Q: The target is a Uma2 family endonuclease from Clostridium perfringens, possibly just one domain: MGVPDAKIYTLDEYNKLRESSKDLYEFIDGEIIKLWSPSTMHQTVALNLGMELKKYFSKSKCKVMLAPYDVFLSKDDIKTDVVIPDISVMCDKSGFDDKRYKGVPTLIGV

The starting antibody Fv, numbered sequentially along each chain, is: VH: EVQLVQSGAEVKKPGESLKISCKGSGYDFSISYIGWVRQMPGKGLEWMGVINPYSSSTRYSPSFQGQVTISADKSISTAYLQWSSLKASDTAMYYCARIQHVRSGSRYYYDMDVWGKGTTVTVSS VL: QSVLTQPPSASGTPGQRVTISCSGSSSNSDGYTVYWYQQLPGTAPKLFIYRNNNRASGVPDRFSGSKSGTSASLAISGLRSEDEADYYCAALDNRDATTVFGTGTKVTVL

Computed backbone of the complex, before any changes:
Amino acid sequence: MGVPDAKIYTLDEYNKLRESSKDLYEFIDGEIIKLWSPSTMHQTVALNLGMELKKYFSKSKCKVMLAPYDVFLSKDDIKTDVVIPDISVMCDKSGFDDKRYKGVPTLIGV
Amino acid sequence: EVQLVQSGAEVKKPGESLKISCKGSGYDFSISYIGWVRQMPGKGLEWMGVINPYSSSTRYSPSFQGQVTISADKSISTAYLQWSSLKASDTAMYYCARIQHVRSGSRYYYDMDVWGKGTTVTVSS
Amino acid sequence: QSVLTQPPSASGTPGQRVTISCSGSSSNSDGYTVYWYQQLPGTAPKLFIYRNNNRASGVPDRFSGSKSGTSASLAISGLRSEDEADYYCAALDNRDATTVFGTGTKVTVL
């Protein structure tokens, strides 16, 4: 229960929550998990890492993204997790739509 | 604002049944957990168990397994604590509390953050 | 034996520092996170310290928490008469939210 025996939220229910709430939530194994605000130190580390990754990938077609940015981890519609990584790198641009990424990023940092 | 509103005080006799309630407001009731805590007169806090109101899945403290039933009706944002046959030793204050599963950085936590004001249950002749 | 032991009482004069210990019988403390609750006479517990050392909203900065190994501590600096209350630590299991409360400490302001 704390450890879910019956994680039966649907992706549609999760999406409705995201539309109606100002808080950020992840959707992992049918469970909705609130994302807490990062500390000052966490923010500083994430920004510095993002800068280094942007430099490293500067001559490639890869994009480096910072939070908040929803990543829908699914190769099909049967099971989808939604994460909001502090940083992510996407080299397969076919996963981008206007507001999110659908697919498996090349790299994720939390 | 986030609130947990508990049902009023109860005076009962041994052997009677009882169901007390905890209604959540100001947040999405179905995405959090509700924990129940007993405080016997003059004593400390005792964890009784927890429910996921969406699935109705429960987990009980070993001391309370089989002694009470925890349930929820998510359509009215309400959790319940229920006895089929009260004992005098059930005389206590009963609190509900909201538990949120959160991620902060790379770690996951359960925060017990908001408490109801409690329901006094008195079981005597 | 999941018991968190606290001193039954602690006291100080206004302006002094009071420290409350919270120690478990379990040697494996890395799967648990510590919380502190204030219970004023005749009222419900209120969250004061979450996730070992973070102050809840509205809690004065003279309250601080720490955790080391199987031991945790709440400190109240600059003690005031309104701090007179019962204080409970709690350990919540990070996997399933299983909760153990401490035995409680009555703080008296002399």

How does it sit?

A: Every structure and outcome here is computed, and none is measured. Heavy CDR-H3 pairs backbones with target Lys34 and Trp36, while heavy Arg103 forms a salt bridge with target Glu26. Heavy Ile31 and Tyr54 pack around target Tyr9, and light Tyr50 and Arg51 rest on target Trp36.

Q: Would heavy p.Asp28Ser, p.Asn52Arg and p.His101Asn change binding?

A: Yes, it is predicted to strengthen. Heavy Asn52 only grazes the target, whereas arginine packs on target Tyr9 and forms salt bridges with Asp5 and Glu31. That charge pairing may outweigh heavy 101's lost hydrogen bond to target Glu31, though no edit is isolated. This becomes the parent sequence.

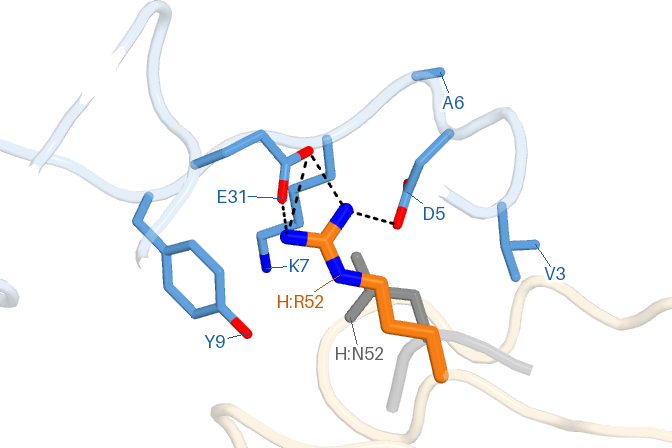
Heavy p.Asn52Arg near target Asp5, Tyr9 and Glu31, with the old side chain gray, the new orange and the target blue. Throughout, dashed lines are the polar contacts of just the one model drawn; the text counts only contacts that most of the models share.

Q: Which way do heavy p.Ile31Ser, p.Ser57Met and p.Tyr110Ser shift affinity?

A: Sharply downward, in the prediction, and no reliable pose emerges. Serines probably cannot replace heavy Ile31's packing on target Tyr9, Leu17 and Tyr25, or heavy Tyr110's hold on the target's N-terminus.

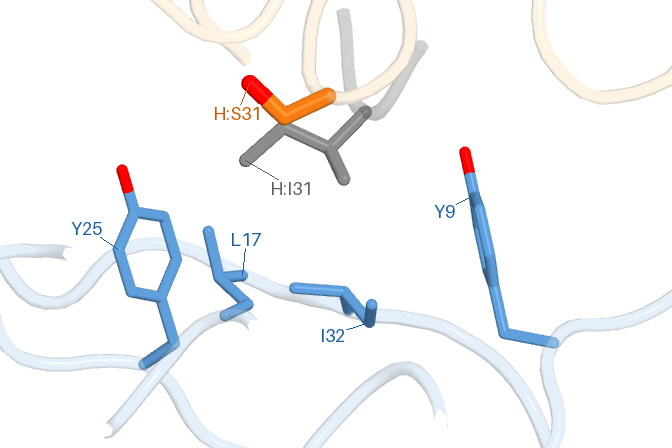
Heavy p.Ile31Ser, laid onto the parent's pose, near target Tyr9, Leu17 and Tyr25.

Q: With heavy p.Arg52Asn, heavy p.Val102Gly and light p.Arg95Ile, is binding stronger or weaker?

A: Neither; it is modelled as about equal, so the parent sequence stays. Heavy 52's salt bridges and heavy 102's packing on target Lys34 disappear. New packing on target Pro4 by heavy Tyr33, Asn52 and Ser57 may compensate.

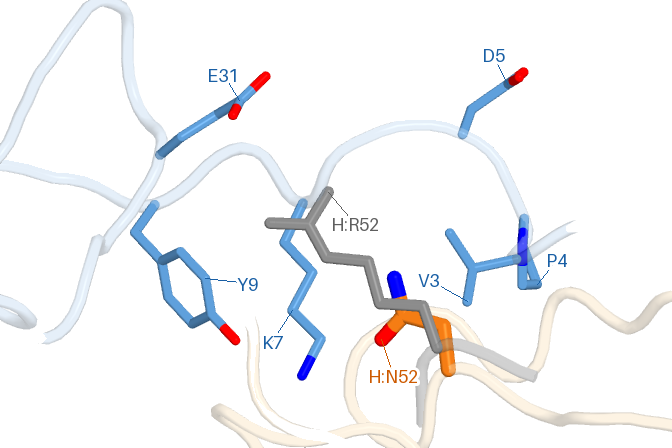
Heavy p.Arg52Asn near target Pro4, Asp5 and Glu31.

Q: Are heavy p.Asn101Val and light p.Tyr50Asn beneficial, detrimental or neutral?

A: Highly detrimental to predicted binding, with no dependable placement. In the parent sequence, heavy Asn101 pairs backbones with target Lys34, and light Tyr50 packs and hydrogen-bonds on target Trp36. Disturbing either could be responsible.

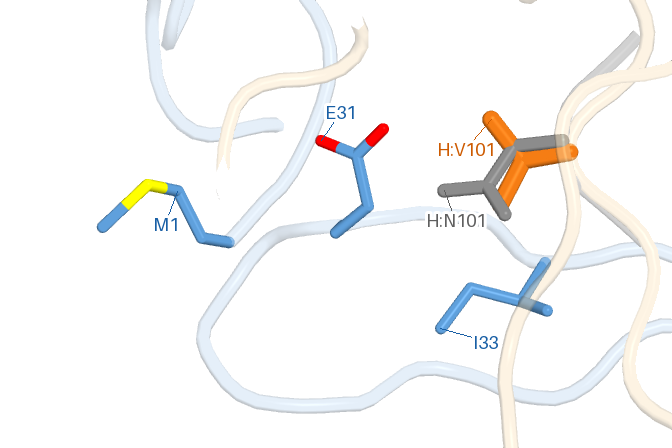
Heavy p.Asn101Val near target Glu31 and Ile33.

Q: Assume heavy p.Tyr108Phe and light p.Tyr50Glu are introduced. Is binding predicted to drop?

A: No, it is predicted to rise. Without the hydroxyl, heavy 108 packs on target Ile28 as well as Ile33, plausibly a better match for these nonpolar side chains. Light Glu50 still lies against target Trp36. Both edits carry forward.

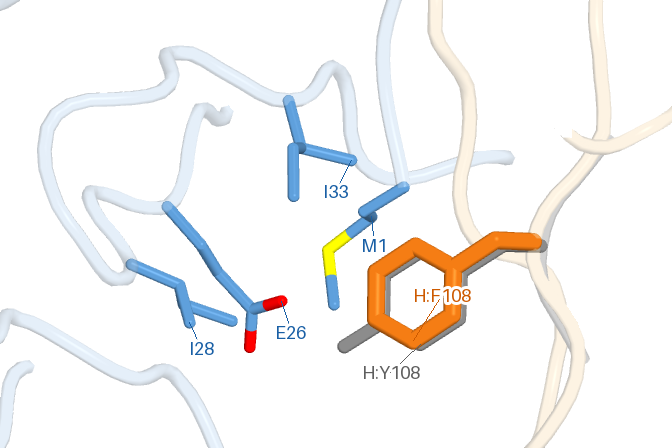
Heavy p.Tyr108Phe beside target Ile28 and Ile33.

Q: Is the variant with heavy p.Ser30Phe and p.Arg52Asn predicted to bind more strongly?

A: No, it appears to bind far more weakly. Heavy Phe30 adds packing on target Tyr9 and Glu13, but heavy Asn52 trades the salt bridges for a hydrogen bond to target Asp5's backbone. The same reversal was tolerated earlier, so its cost may depend on the accompanying edits.

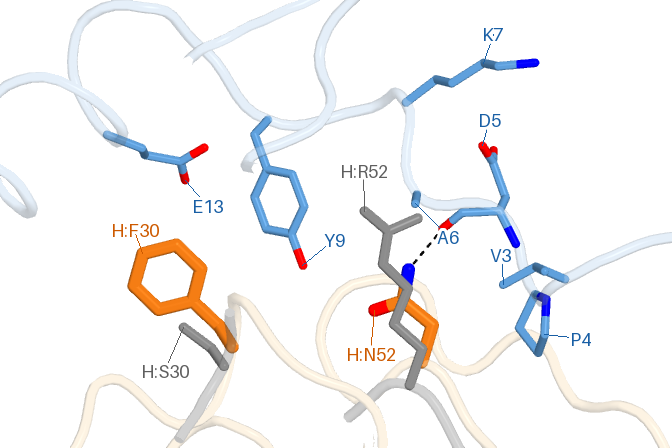
Heavy p.Arg52Asn and p.Ser30Phe near target Asp5, Tyr9 and Glu13.

Q: Would heavy p.Ser30Pro, p.Ser104Thr and p.Phe108Leu make any difference?

A: Yes, expected binding is much weaker. Heavy Leu108 keeps target Ile33 but loses Ile28. Heavy Pro30 retains the backbone hydrogen bond to target Tyr9, and heavy Thr104 still only brushes target Trp36. These small contact changes don't fully explain the fall.

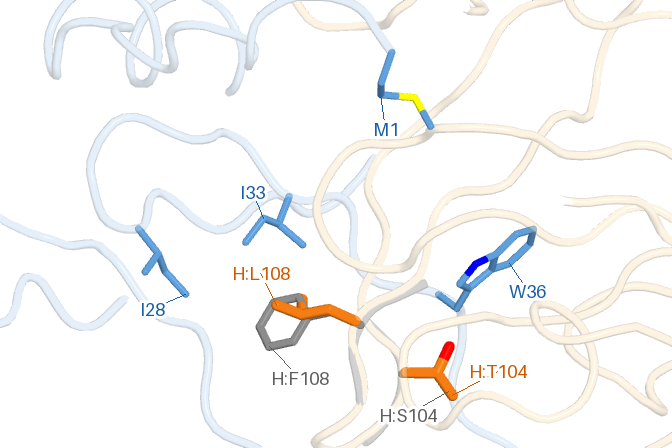
Heavy p.Phe108Leu and p.Ser104Thr near target Ile28, Ile33 and Trp36.

Q: Where do heavy p.Ser30Trp and p.Ser104Ala move affinity?

A: Upward, by prediction. Heavy Trp30 keeps serine's backbone hydrogen bond and spreads its broad ring over target Tyr9, Glu13, Leu17 and Ile32. Heavy Ala104 now packs on target Trp36. Both may bury more nonpolar surface, and both join the parent sequence.

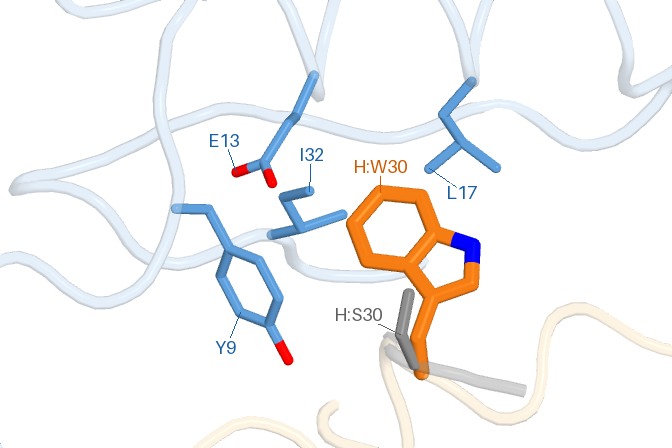
Heavy p.Ser30Trp among target Tyr9, Glu13, Leu17 and Ile32.

Q: Stronger or weaker with heavy p.Asn101Arg and p.Val102Tyr?

A: Weaker, as modelled. Heavy Arg101 keeps the backbone pairing but loses packing on target Ile33. Heavy Tyr102 adds target Lys34 to its Trp36 contact, yet heavy Ala104 and light Arg51 lose their packing on that tryptophan, suggesting crowding.

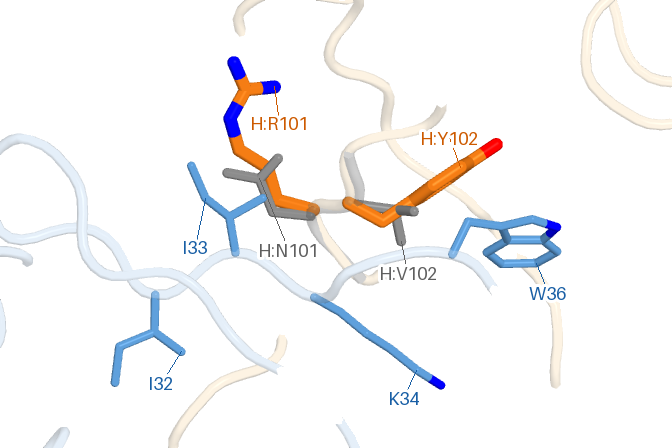
Heavy p.Asn101Arg and p.Val102Tyr near target Ile33, Lys34 and Trp36.

Q: Which label fits heavy p.Arg52Tyr with light p.Asn54Leu: beneficial, detrimental or neutral?

A: Strongly detrimental, according to the prediction. Heavy Tyr52 packs on target Pro4, Ala6, Lys7 and Tyr9 but cannot form the salt bridge with Glu31. Light 54 loses a marginal touch on target Trp36. The added packing apparently doesn't make up for these losses.

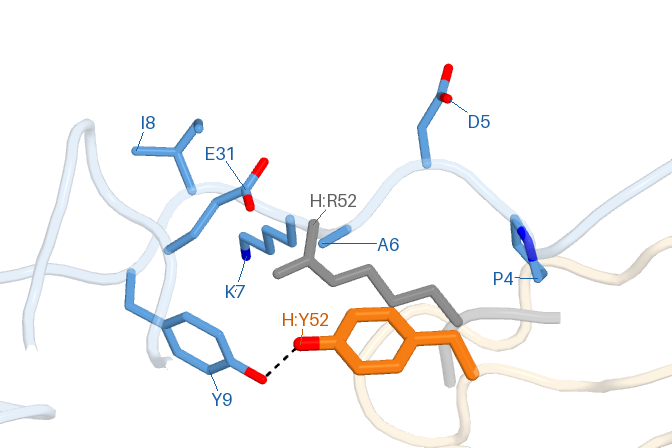
Heavy p.Arg52Tyr near target Pro4, Tyr9 and Glu31.

Q: Given heavy p.Arg103Thr and light p.Asn54Ile, does predicted binding drop?

A: Yes, it is predicted to drop steeply, leaving no trustworthy pose. Heavy Arg103 pairs with target Glu26, packs on Leu35 and hydrogen-bonds to Ile84's backbone. Threonine lacks that reach and charge, making it a likelier cause than the peripheral light edit.

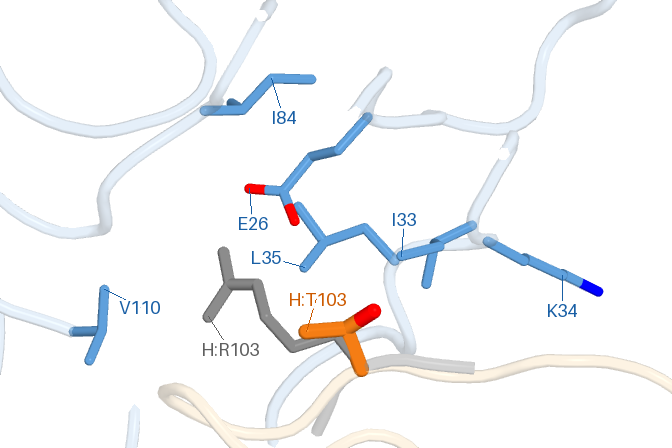
Heavy p.Arg103Thr, placed on the parent's pose, near target Glu26, Leu35 and Ile84.

Q: Do heavy p.Ile31Pro, heavy p.Phe108Leu and light p.Glu50Gln strengthen predicted binding?

A: No, the variant appears to bind more weakly. Heavy Pro31 loses target Tyr9 and Tyr25, heavy Leu108 again misses target Ile28, and light Gln50 lacks glutamate's hydrogen bond to target Trp36. Any of these could contribute.

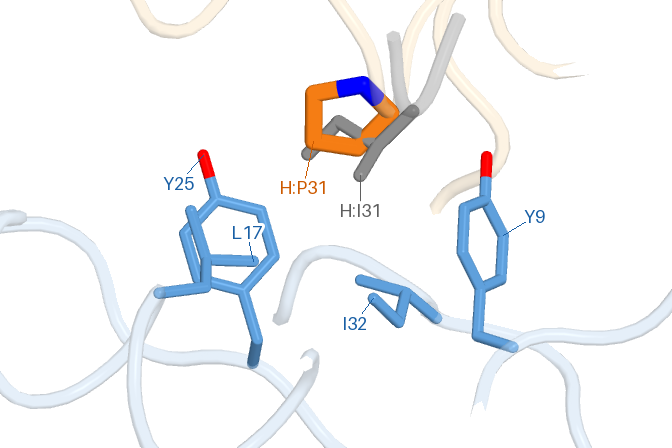
Heavy p.Ile31Pro near target Tyr9, Leu17, Tyr25 and Ile32.

Q: Would binding differ with heavy p.Arg52Leu and p.Tyr54Ile?

A: Yes, it is computed to be far weaker. Heavy Leu52 gives up the salt bridge with target Glu31. Heavy Ile54 still packs on target Tyr9 but loses tyrosine's hydrogen bonds to Glu13 and the Ile8 backbone. Purely nonpolar side chains seem ill-suited to this partly polar patch.

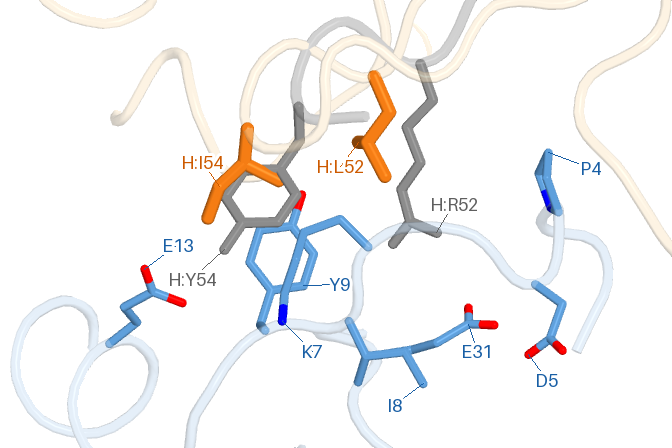
Heavy p.Tyr54Ile and p.Arg52Leu near target Ile8, Tyr9, Glu13 and Glu31.

Q: In which direction do heavy p.Ser28Asn and p.Ile31Tyr send affinity?

A: Downward, with a large predicted loss. Heavy Asn28 and Tyr31 gain hydrogen bonds to target Ser20 and Tyr25, respectively. However, heavy 31 loses its packing on target Tyr9, and heavy Asn101 on target Ile33. The larger ring may fit poorly where isoleucine sits.

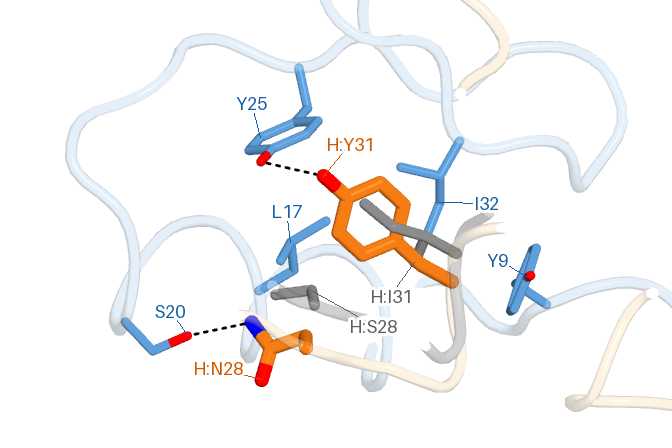
Heavy p.Ile31Tyr and p.Ser28Asn near target Tyr9, Ser20 and Tyr25.

Q: Is binding stronger or weaker with heavy p.Ser55Asn, p.Arg103Tyr and p.Gly105Ile?

A: Much weaker in the prediction, and the pose is unresolved. Heavy Ser55 and Gly105 only skim the target, so losing heavy Arg103's salt bridge with target Glu26 is the leading suspect, though replacing a flexible glycine could also distort the loop.

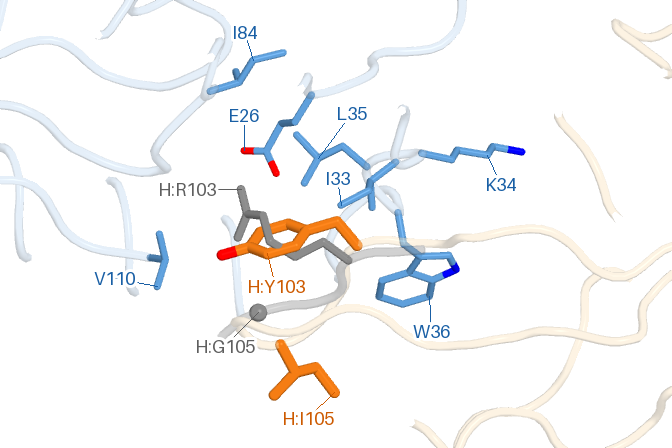
Heavy p.Arg103Tyr and p.Gly105Ile, overlaid on the parent's pose, near target Glu26, Ile84 and Val110.

Q: Which design comes out best?

A: The one carrying heavy p.Asp28Ser, p.Ser30Trp, p.Asn52Arg, p.His101Asn, p.Ser104Ala and p.Tyr108Phe, plus light p.Tyr50Glu. It is predicted to bind far better than the start, with a moderately confident interface.

Its sequence is: VH: EVQLVQSGAEVKKPGESLKISCKGSGYSFWISYIGWVRQMPGKGLEWMGVIRPYSSSTRYSPSFQGQVTISADKSISTAYLQWSSLKASDTAMYYCARIQNVRAGSRFYYDMDVWGKGTTVTVSS VL: QSVLTQPPSASGTPGQRVTISCSGSSSNSDGYTVYWYQQLPGTAPKLFIERNNNRASGVPDRFSGSKSGTSASLAISGLRSEDEADYYCAALDNRDATTVFGTGTKVTVL

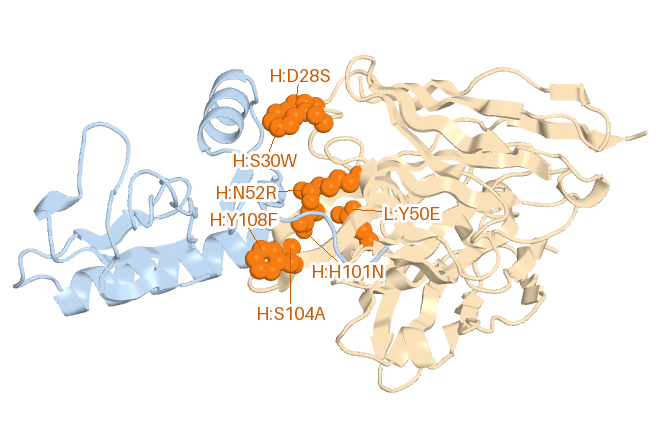
The final complex, with the target pale blue, the binder pale orange and side chains that differ from the start as orange spheres.

Q: What does this target want from a binder?

A: Edits always came in groups, so single-position preferences are inferences. The predictions favor heavy Arg103 facing target Glu26, within a loop that pairs backbones with target Lys34 and Trp36. Around target Tyr9, they favor a broad ring at heavy 30, isoleucine at heavy 31 and a hydrogen-bonding tyrosine at heavy 54. Heavy Arg52 suits target Glu31, although asparagine is tolerated in one setting. Heavy Phe108 covers target Ile28 and Ile33, while small heavy Ala104 and hydrogen-bonding light Glu50 suit target Trp36.

They disfavor replacing heavy Arg103 or Ile31, putting leucine at heavy 108, enlarging heavy 101 and 102 together, and trading the polar contacts of heavy 52 and 54 for packing alone.